The target is a CpXC domain-containing protein from Chloroflexineae, or possibly one domain of it: MAISYQEQAELTCPSCGADFTAAIWLILDAQEQPAAVDDLRRGALNIVICPHCDSSGPAGAPLLFHDAQARRVIFAGAPGAAEHEVRDQARDLHAILVGAIPEDQRRPYLADVDIAQDVEGVAHMLRRMDRRRGAP

Our starting design is a 66-residue minibinder: MLGRISFEDRKGNEYAVKVYPSKYNPGRAVVWIFDTRGNFWEFEIDDSREEIERALREARREFGSQ

Folding the sequences together gives this model.
């Protein structure tokens, strides 16, 4: 079962008002989705394009990042979400992540969830992790 | 982050407890607890050092005894 998780989100274009759906990453596993993780590092994750007017922008979703090799789990709530919504997002996405990992592969780092302010904060943490892995 | 602790219960399940300042309620902190089974607990405390240390001890006692 895949660890990474996309939702088919129903979105409304802020420029033209059209409704459309797009696939949005809510859980990213670093081994499964290296291209999407690169997009995350560049600030380009979950950029959607309205099929009616071609305007583009970030979808504004929460994100749970997972990397078994680095033994890291990082969560960022959706921009503008209320406190109780952020809690629900963290609970729900973490439960999905753990449920996607066979019980005999679950390790203590899965409980040690780092909280980032937003998706750019996740990207910042990834860049810090890259520097540490590149050190002697 | 205002405090953290990690521990194992009697069945070998792992927990991490982290304390953050509340962004909505000045003078308060929130405690987030995840385990390795997909469970989550959250509650609010005063943000004093004494209350943070007490919350961490009580979480270890309560969850670690399972």
């Amino acid at each position: 079962m895949a660890i990474s998780y996309q939702e088919q989100a129903e979105l409304t274009c802020p420029s033209c008002g059209a409704d459309f759906t797009a696939a949005i990453w809510l859980i990213l596993d670093a081994q499964e989705q290296p291209a999407a993780v690169d997009d995350l590092r560049r600030g380009a994750l979950n950029i959607v394009i309205c099929p009616h007017c071609d305007s583009s922008g970030p979808a504004g979703a929460p994100l749970l990042f997972h990397d078994a090799q680095a033994r890291r789990v990082i969560f960022a709530g959706a921009p503008g979400a209320a406190e109780h919504e952020v809690r629900d997002q963290a609970r729900d996405l973490h439960a999905i992540l753990v449920g996607a990992i066979p019980e005999d592969q679950r390790r203590p780092y899965l409980a040690d969830v780092d909280i980032a302010q937003d998706v750019e904060g996740v990207a910042h943490m990834l860049r810090r992790m890259d520097r540490r892995r590149g050190a002697p | 982050m205002l405090g953290r602790i990690s521990f194992e219960d009697r069945k070998g399940n792992e927990y991490a407890v982290k304390v953050y300042p509340s962004k909505y309620n000045p003078g308060r902190a929130v405690v987030w607890i995840f385990d390795t089974r997909g469970n989550f607990w959250e509650f609010e405390i005063d943000d004093s050092r004494e209350e943070i240390e007490r919350a961490l001890r009580e979480a270890r006692r309560e969850f670690g005894s399972q």

Let's look at the site. On one side is a target helix carrying E83, R87, A90, R91 and H94. Beside it, a stretch from P108 to Q117 mixes nonpolar side chains with the acidic D112 and D114. The binder lays a four-stranded sheet across both. Residues numbered up to 66 here are the binder's, and all higher numbers are the target's.

The structures are predictions, and every verdict on binding is calculated from their interfaces, not measured. Each round makes swaps in the parent, our best design so far.

## Round 1

We begin with K23->R + F34->H + R37->M. The binder's loop residue K23 hydrogen-bonds to the target's Q117, and R37 grazes V98. F34, on strand 3, rests against A90, H94, A111 and V113.

The variant ranks far worse, and no reliable complex emerges. A polar histidine may suit that largely nonpolar patch poorly, though any of the swaps could contribute.

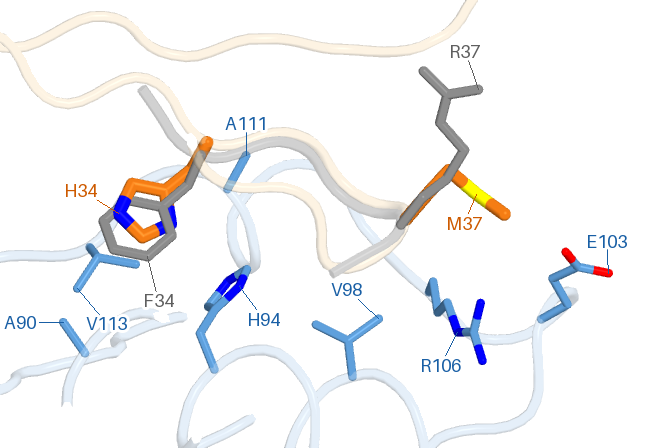
F34->H and R37->M near target A90, H94, V98 and V113, with old side chains gray, new ones orange and target residues blue. Throughout, dashed lines are the polar contacts of just the one model drawn; a bond that most other predictions lack is treated as absent in the text.

## Round 2

Next comes K23->F + D35->S. K23 has its hydrogen bond to Q117, while D35, on strand 3, only brushes H94, L110 and A111.

Predicted affinity is higher, and this becomes the parent. F23 lies against the target's I115, A116 and Q117, and the binder's Y20 gains a hydrogen bond to the I115 backbone. S35 stays peripheral, so the ring's broader contact is the likelier explanation.

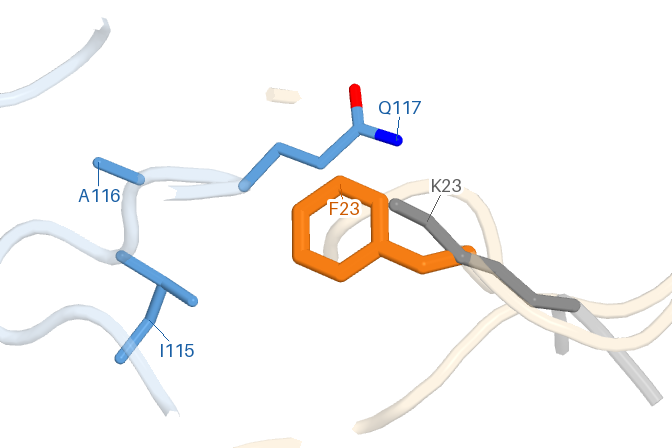
K23->F beside target I115, A116 and Q117.

## Round 3

Now take F23->V + F34->H. F23 covers I115 through Q117, and F34 currently meets H94, A111, V113 and I115.

Computed binding goes down sharply, with no trustworthy model of the complex. H34 is shared with round 1, which casts suspicion on it, but valine may also be too short to replace F23.

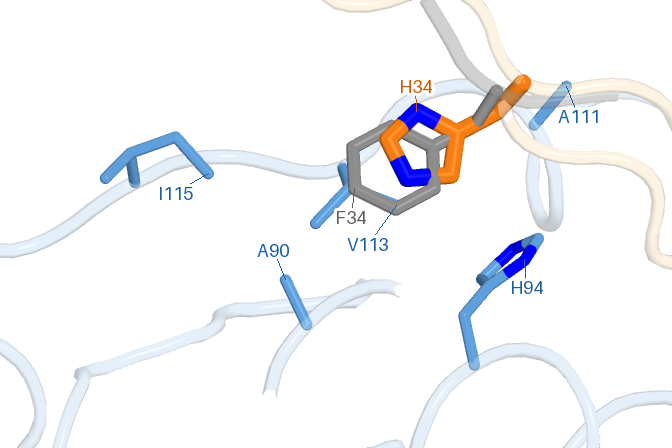
F34->H among target A90, H94, A111, V113 and I115.

## Round 4

In E14->L + F23->L, we replace a strand 2 glutamate that leans on the target's P108, along with the ring over I115 through Q117.

The pair is predicted to be very damaging. L14 still touches P108, but L23 keeps only Q117. That suggests being hydrophobic is not enough at position 23, and the ring's reach matters.

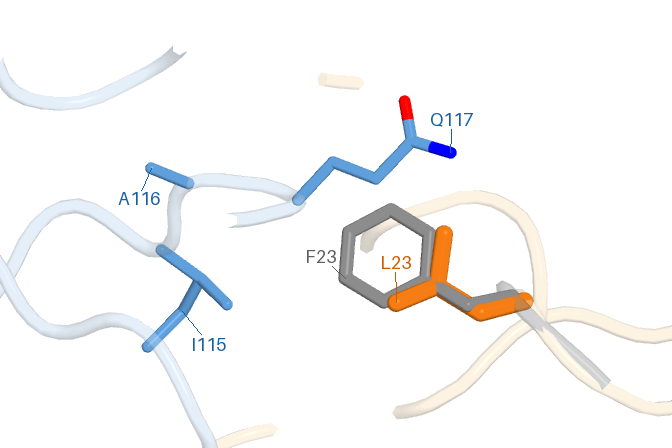
F23->L next to target I115, A116 and Q117.

## Round 5

Consider A16->R + T36->D. A16, on strand 2, sits against A111 and D112, and the loop residue T36 touches P108.

These swaps are predicted to be tolerated, with no real gain, so the parent stays. Both keep their contacts. R16 adds a salt bridge to the target's D112 while the binder's R4 loses its own, so one bridge may simply replace another.

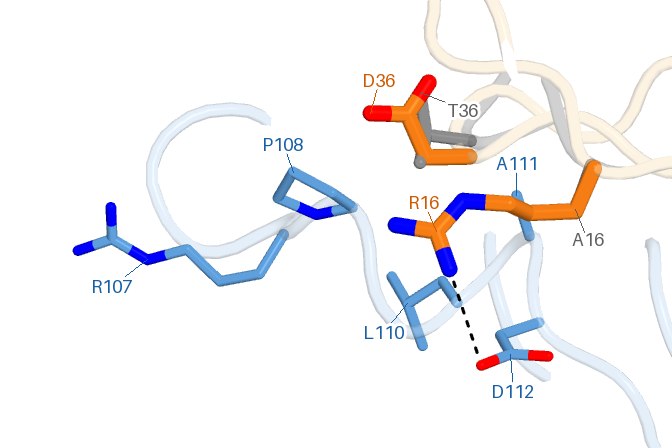
T36->D and A16->R near target P108, A111 and D112.

## Round 6

Here we have A16->Y + F23->L + F34->L. The alanine contacts A111 and D112, and the two phenylalanines flank the target's I115.

The result ranks far worse and cannot be docked with confidence. Removing both rings may strip away too much packing, or tyrosine may crowd position 16.

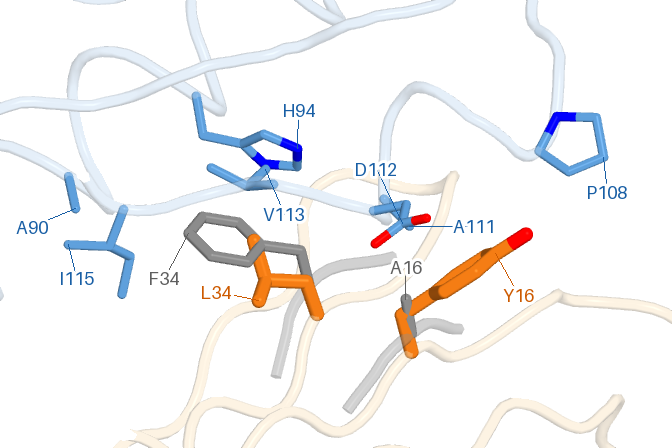
F34->L and A16->Y around target H94, A111, D112 and V113.

## Round 7

We turn to E14->A + Y15->W + G38->A. E14 rests on P108, its neighbor Y15 skims A111, and G38, on strand 4, hardly reaches H94 and V98.

This design is predicted to bind more tightly, and we carry all three swaps forward. A14 keeps P108, and W15 remains marginal. A38 now packs against the target's A95, and the binder's R37 forms a salt bridge with E103. The added methyl plausibly fills a small gap, although its effect isn't isolated.

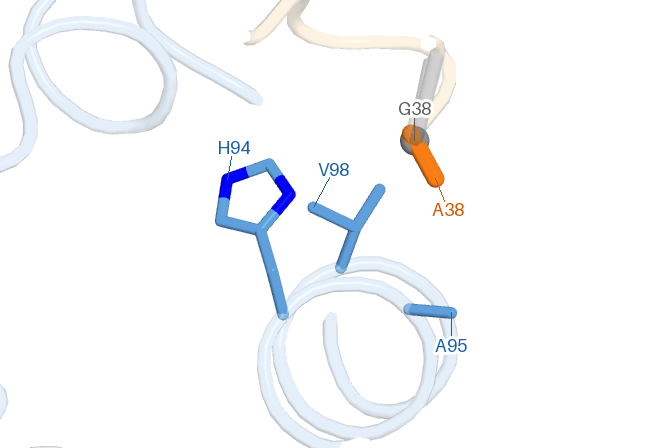
G38->A facing target H94, A95 and V98.

## Round 8

The swaps are Y20->F + N25->D. Y20, on strand 2, both packs on the target's I115 and hydrogen-bonds to its backbone. The loop residue N25 just brushes E83.

Predicted affinity is much lower. F20 still touches I115 but cannot make the hydrogen bond, and F23 slips off I115 and A116. The hydroxyl may hold this edge in place, though D25, now without a steady contact, also adds negative charge near E83.

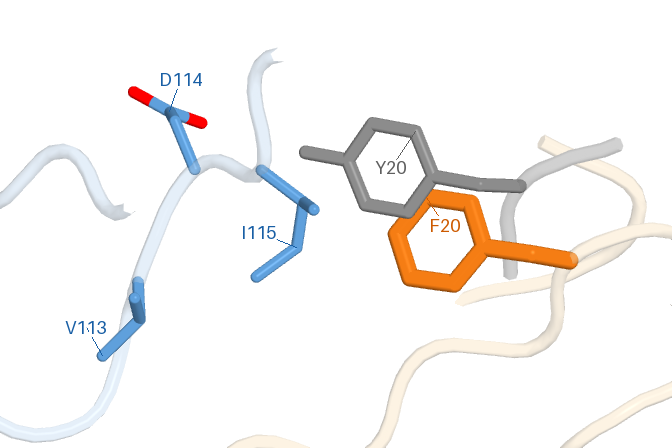
Y20->F alongside target V113, D114 and I115.

## Round 9

What about K18->H + F40->D? K18, on strand 2, forms salt bridges with D112 and D114. F40, on strand 4, lies across R87, A90 and R91.

Computed binding drops a long way. H18 hydrogen-bonds to D112 and the V113 backbone but makes neither salt bridge. D40 leaves the ring's partners for H94. Both the lost charge pairing and the lost helix packing probably hurt.

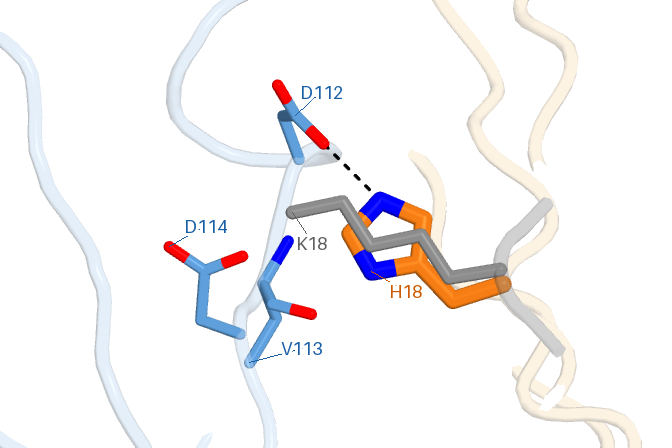
K18->H opposite target D112, V113 and D114.

## Round 10

With R4->E + T36->S, we change the strand 1 arginine that pairs with D112 and the threonine that touches P108.

The design ranks worse. E4 puts a negative charge beside the target's D112, and S36 makes only glancing contacts. Repulsion is the natural suspect, since R4's bridge disappears in round 5 at no net cost.

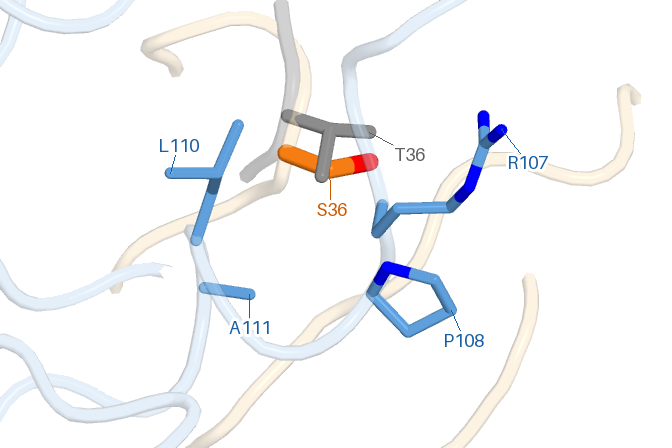
T36->S near target R107, P108, L110 and A111.

## Round 11

Next is F23->W + F40->H + E42->R. F23 covers I115 through Q117, and F40 covers R87, A90 and R91. E42, on strand 4, pairs with R87 but sits near the acidic E83.

The model predicts weaker binding. W23 and H40 keep the old partners, while R42 trades the R87 bridge for one with E83. The binder's Y24 loses its hold on A81 and E83, so a shift of that loop may be part of the cost.

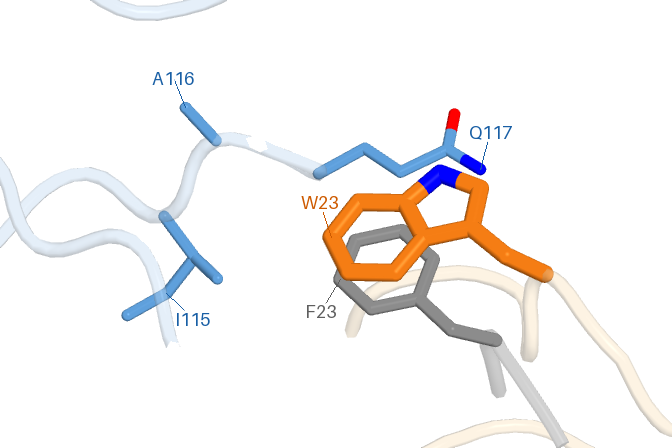
F23->W against target I115, A116 and Q117.

## Round 12

Now K18->N + A38->L. The lysine spans the target's D112 and D114, and the alanine nestles against A95.

Predicted affinity is lower. N18 offers hydrogen bonds in place of salt bridges, although the binder's R4 picks up D114. L38 extends to V98, but F34 loses I115 and T36 loses P108. The lost charge may be responsible, or leucine may nudge the sheet aside.

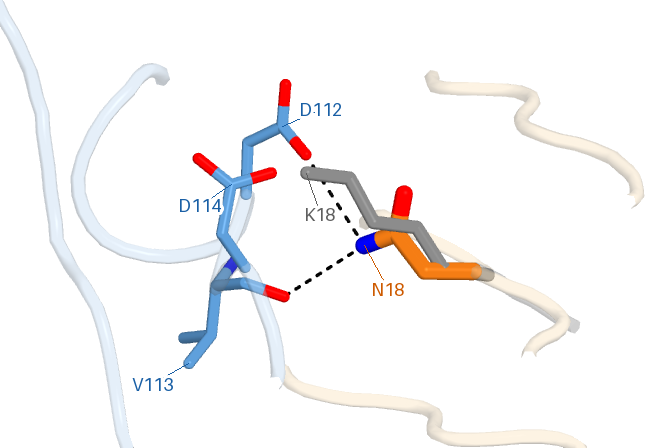
K18->N beside target D112, V113 and D114.

## Round 13

Take W15->Y + T36->D. W15 makes only a faint contact with A111, and T36 rests on P108.

Computed binding is essentially unchanged, and we keep the parent. Y15 is just as peripheral, D36 touches its surroundings lightly, and the binder's R37 exchanges its E103 salt bridge for a backbone hydrogen bond. This edge looks forgiving, and tryptophan probably contributes little in round 7.

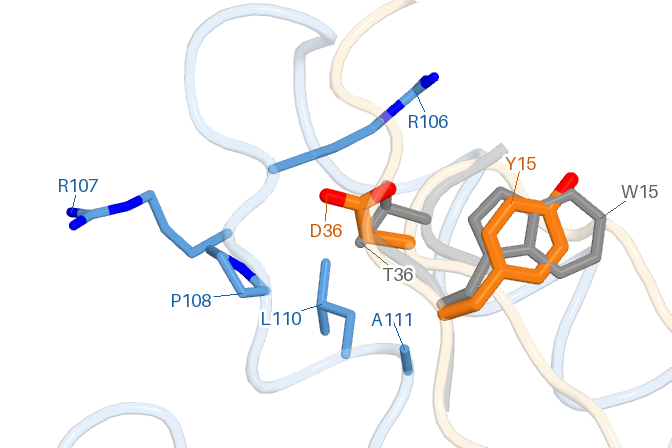
T36->D and W15->Y near target R106, P108 and A111.

## Round 14

We move to A16->G + E42->D + E44->K. A16 meets A111 and D112, and E42 bridges to R87. Both E42 and its strand neighbor E44 lie near the target's negative E83.

The variant ranks level with the parent, which stays. D42 keeps the R87 bridge, K44 makes one with E83, and G16 gives up most of its contact. Better charge matching may offset lost packing, or neither may matter much.

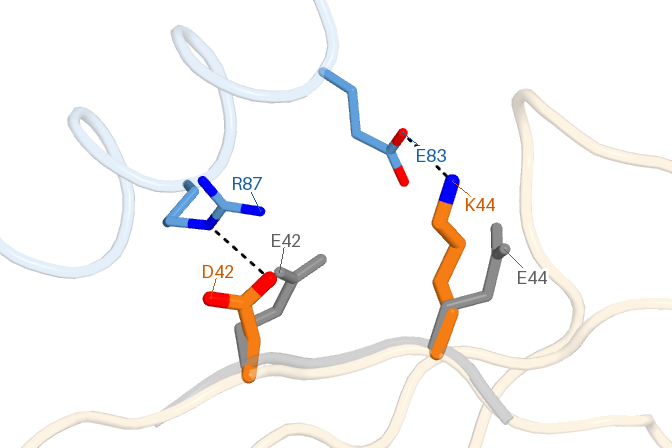
E42->D and E44->K facing target E83 and R87.

## Round 15

Here the swaps are F23->K + Y24->E + A38->G. F23 covers I115 through Q117, Y24 hydrogen-bonds to the A81 backbone and lies on A82 and E83, and A38 touches A95.

The combination is predicted to be severely damaging. K23 leaves its patch, E24 sets acid against acid at E83, and G38 loses A95. Despite new backbone hydrogen bonds to E83, the loop probably misses its aromatic packing.

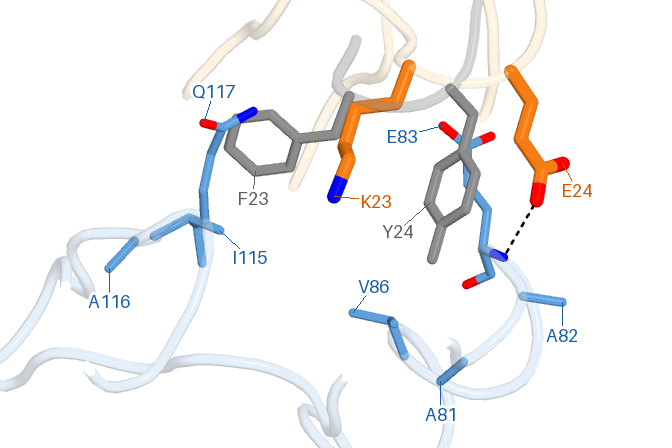
Y24->E and F23->K around target A81, E83, I115 and Q117.

## Round 16

Consider K18->R + Y20->F. K18 pairs with D112 and D114, and Y20 is hydrogen-bonded to the I115 backbone.

This design is predicted to bind far more weakly. R18 preserves both salt bridges, but F20 has no lasting contact, and F23 and F34 both lose I115. Together with round 8, that points to the missing hydroxyl.

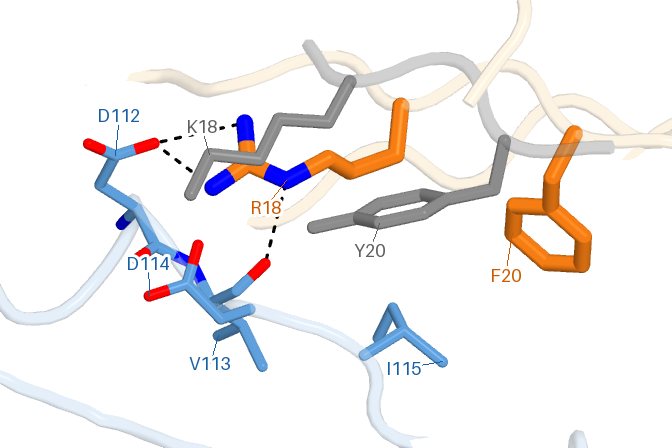
K18->R and Y20->F along target D112 through I115.

## Round 17

Now A16->L + F34->W + E44->P. A16 touches A111 and D112, F34 sits between H94 and V113, and E44 is close to E83.

Computed binding plunges, and the binder finds no convincing placement. Tryptophan may overfill the space and proline may disrupt strand 4, but we have no contacts to check this against.

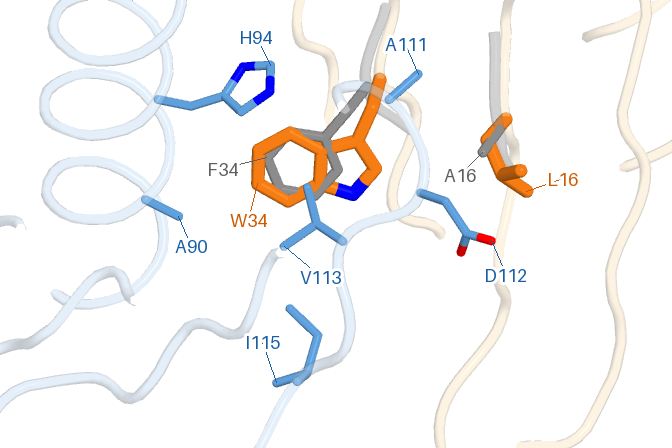
F34->W and A16->L among target H94, A111, D112 and V113.

## Round 18

In R4->K + Y24->D, the arginine pairs with D112, and the tyrosine contacts A81, A82 and E83.

The pair ranks worse. K4 retains the salt bridge, whereas D24 loses A81 and A82 and brings a like charge against the target's E83. As in round 15, an acid at position 24 seems a poor match.

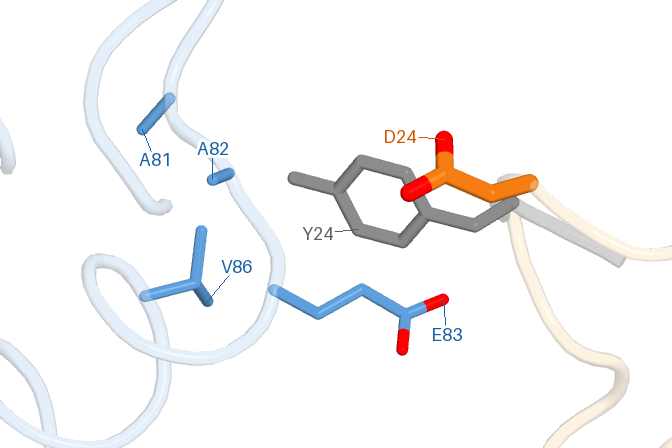
Y24->D near target A81, A82, E83 and V86.

## Round 19

We come to K18->N + W32->F + F34->R. K18 bridges the two aspartates, W32 on strand 3 packs against A90 and I115, and F34 contacts H94, A111, V113 and I115.

Predicted affinity is far lower, with no dependable bound structure. N18 still allows a complex in round 12, so the strand 3 swaps are likelier causes, especially a charge in F34's nonpolar surroundings.

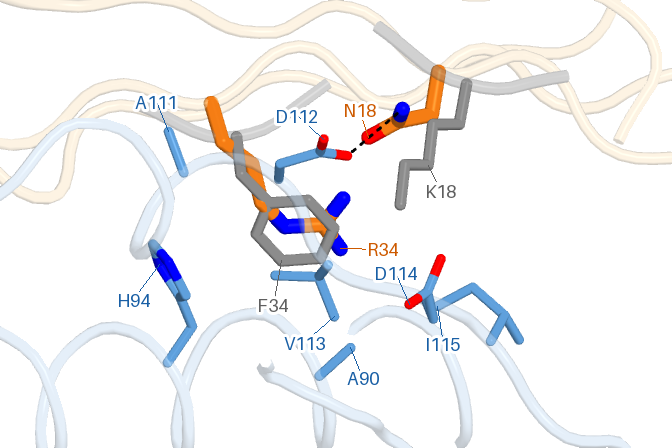
F34->R and K18->N near target H94, D112, V113 and D114.

## What this target asks for

The best design comes from round 7 and carries E14->A + Y15->W + K23->F + D35->S + G38->A. It ranks far better than the start, with a confidently predicted interface: MLGRISFEDRKGNAWAVKVYPSFYNPGRAVVWIFSTRANFWEFEIDDSREEIERALREARREFGSQ

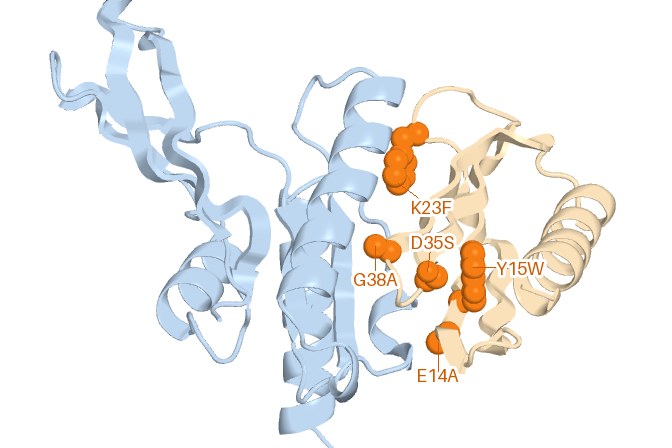
The final complex, with the target pale blue, the binder pale orange and side chains changed from the start as orange spheres.

Since the swaps always come in groups, advice on single positions is inference. The predictions favor aromatic side chains around the target's I115: F23, W32, F34, and Y20 with its hydroxyl reaching the backbone. Every variant replacing F34 lacks a credible complex.

They also favor positive charges at binder positions 4 and 18, facing D112 and D114. Along the target helix, they favor Y24 by A82, F40 over A90, an acid at 42 for R87, and a small alanine at 38 against A95. Positions 15, 16, 36 and 44 accept some variation, but extra salt bridges there bring no clear predicted gain.

Avoid, on this evidence, acids at 4 and 24, nonaromatic residues at 23, and any swap that removes Y20's hydroxyl or F34's ring.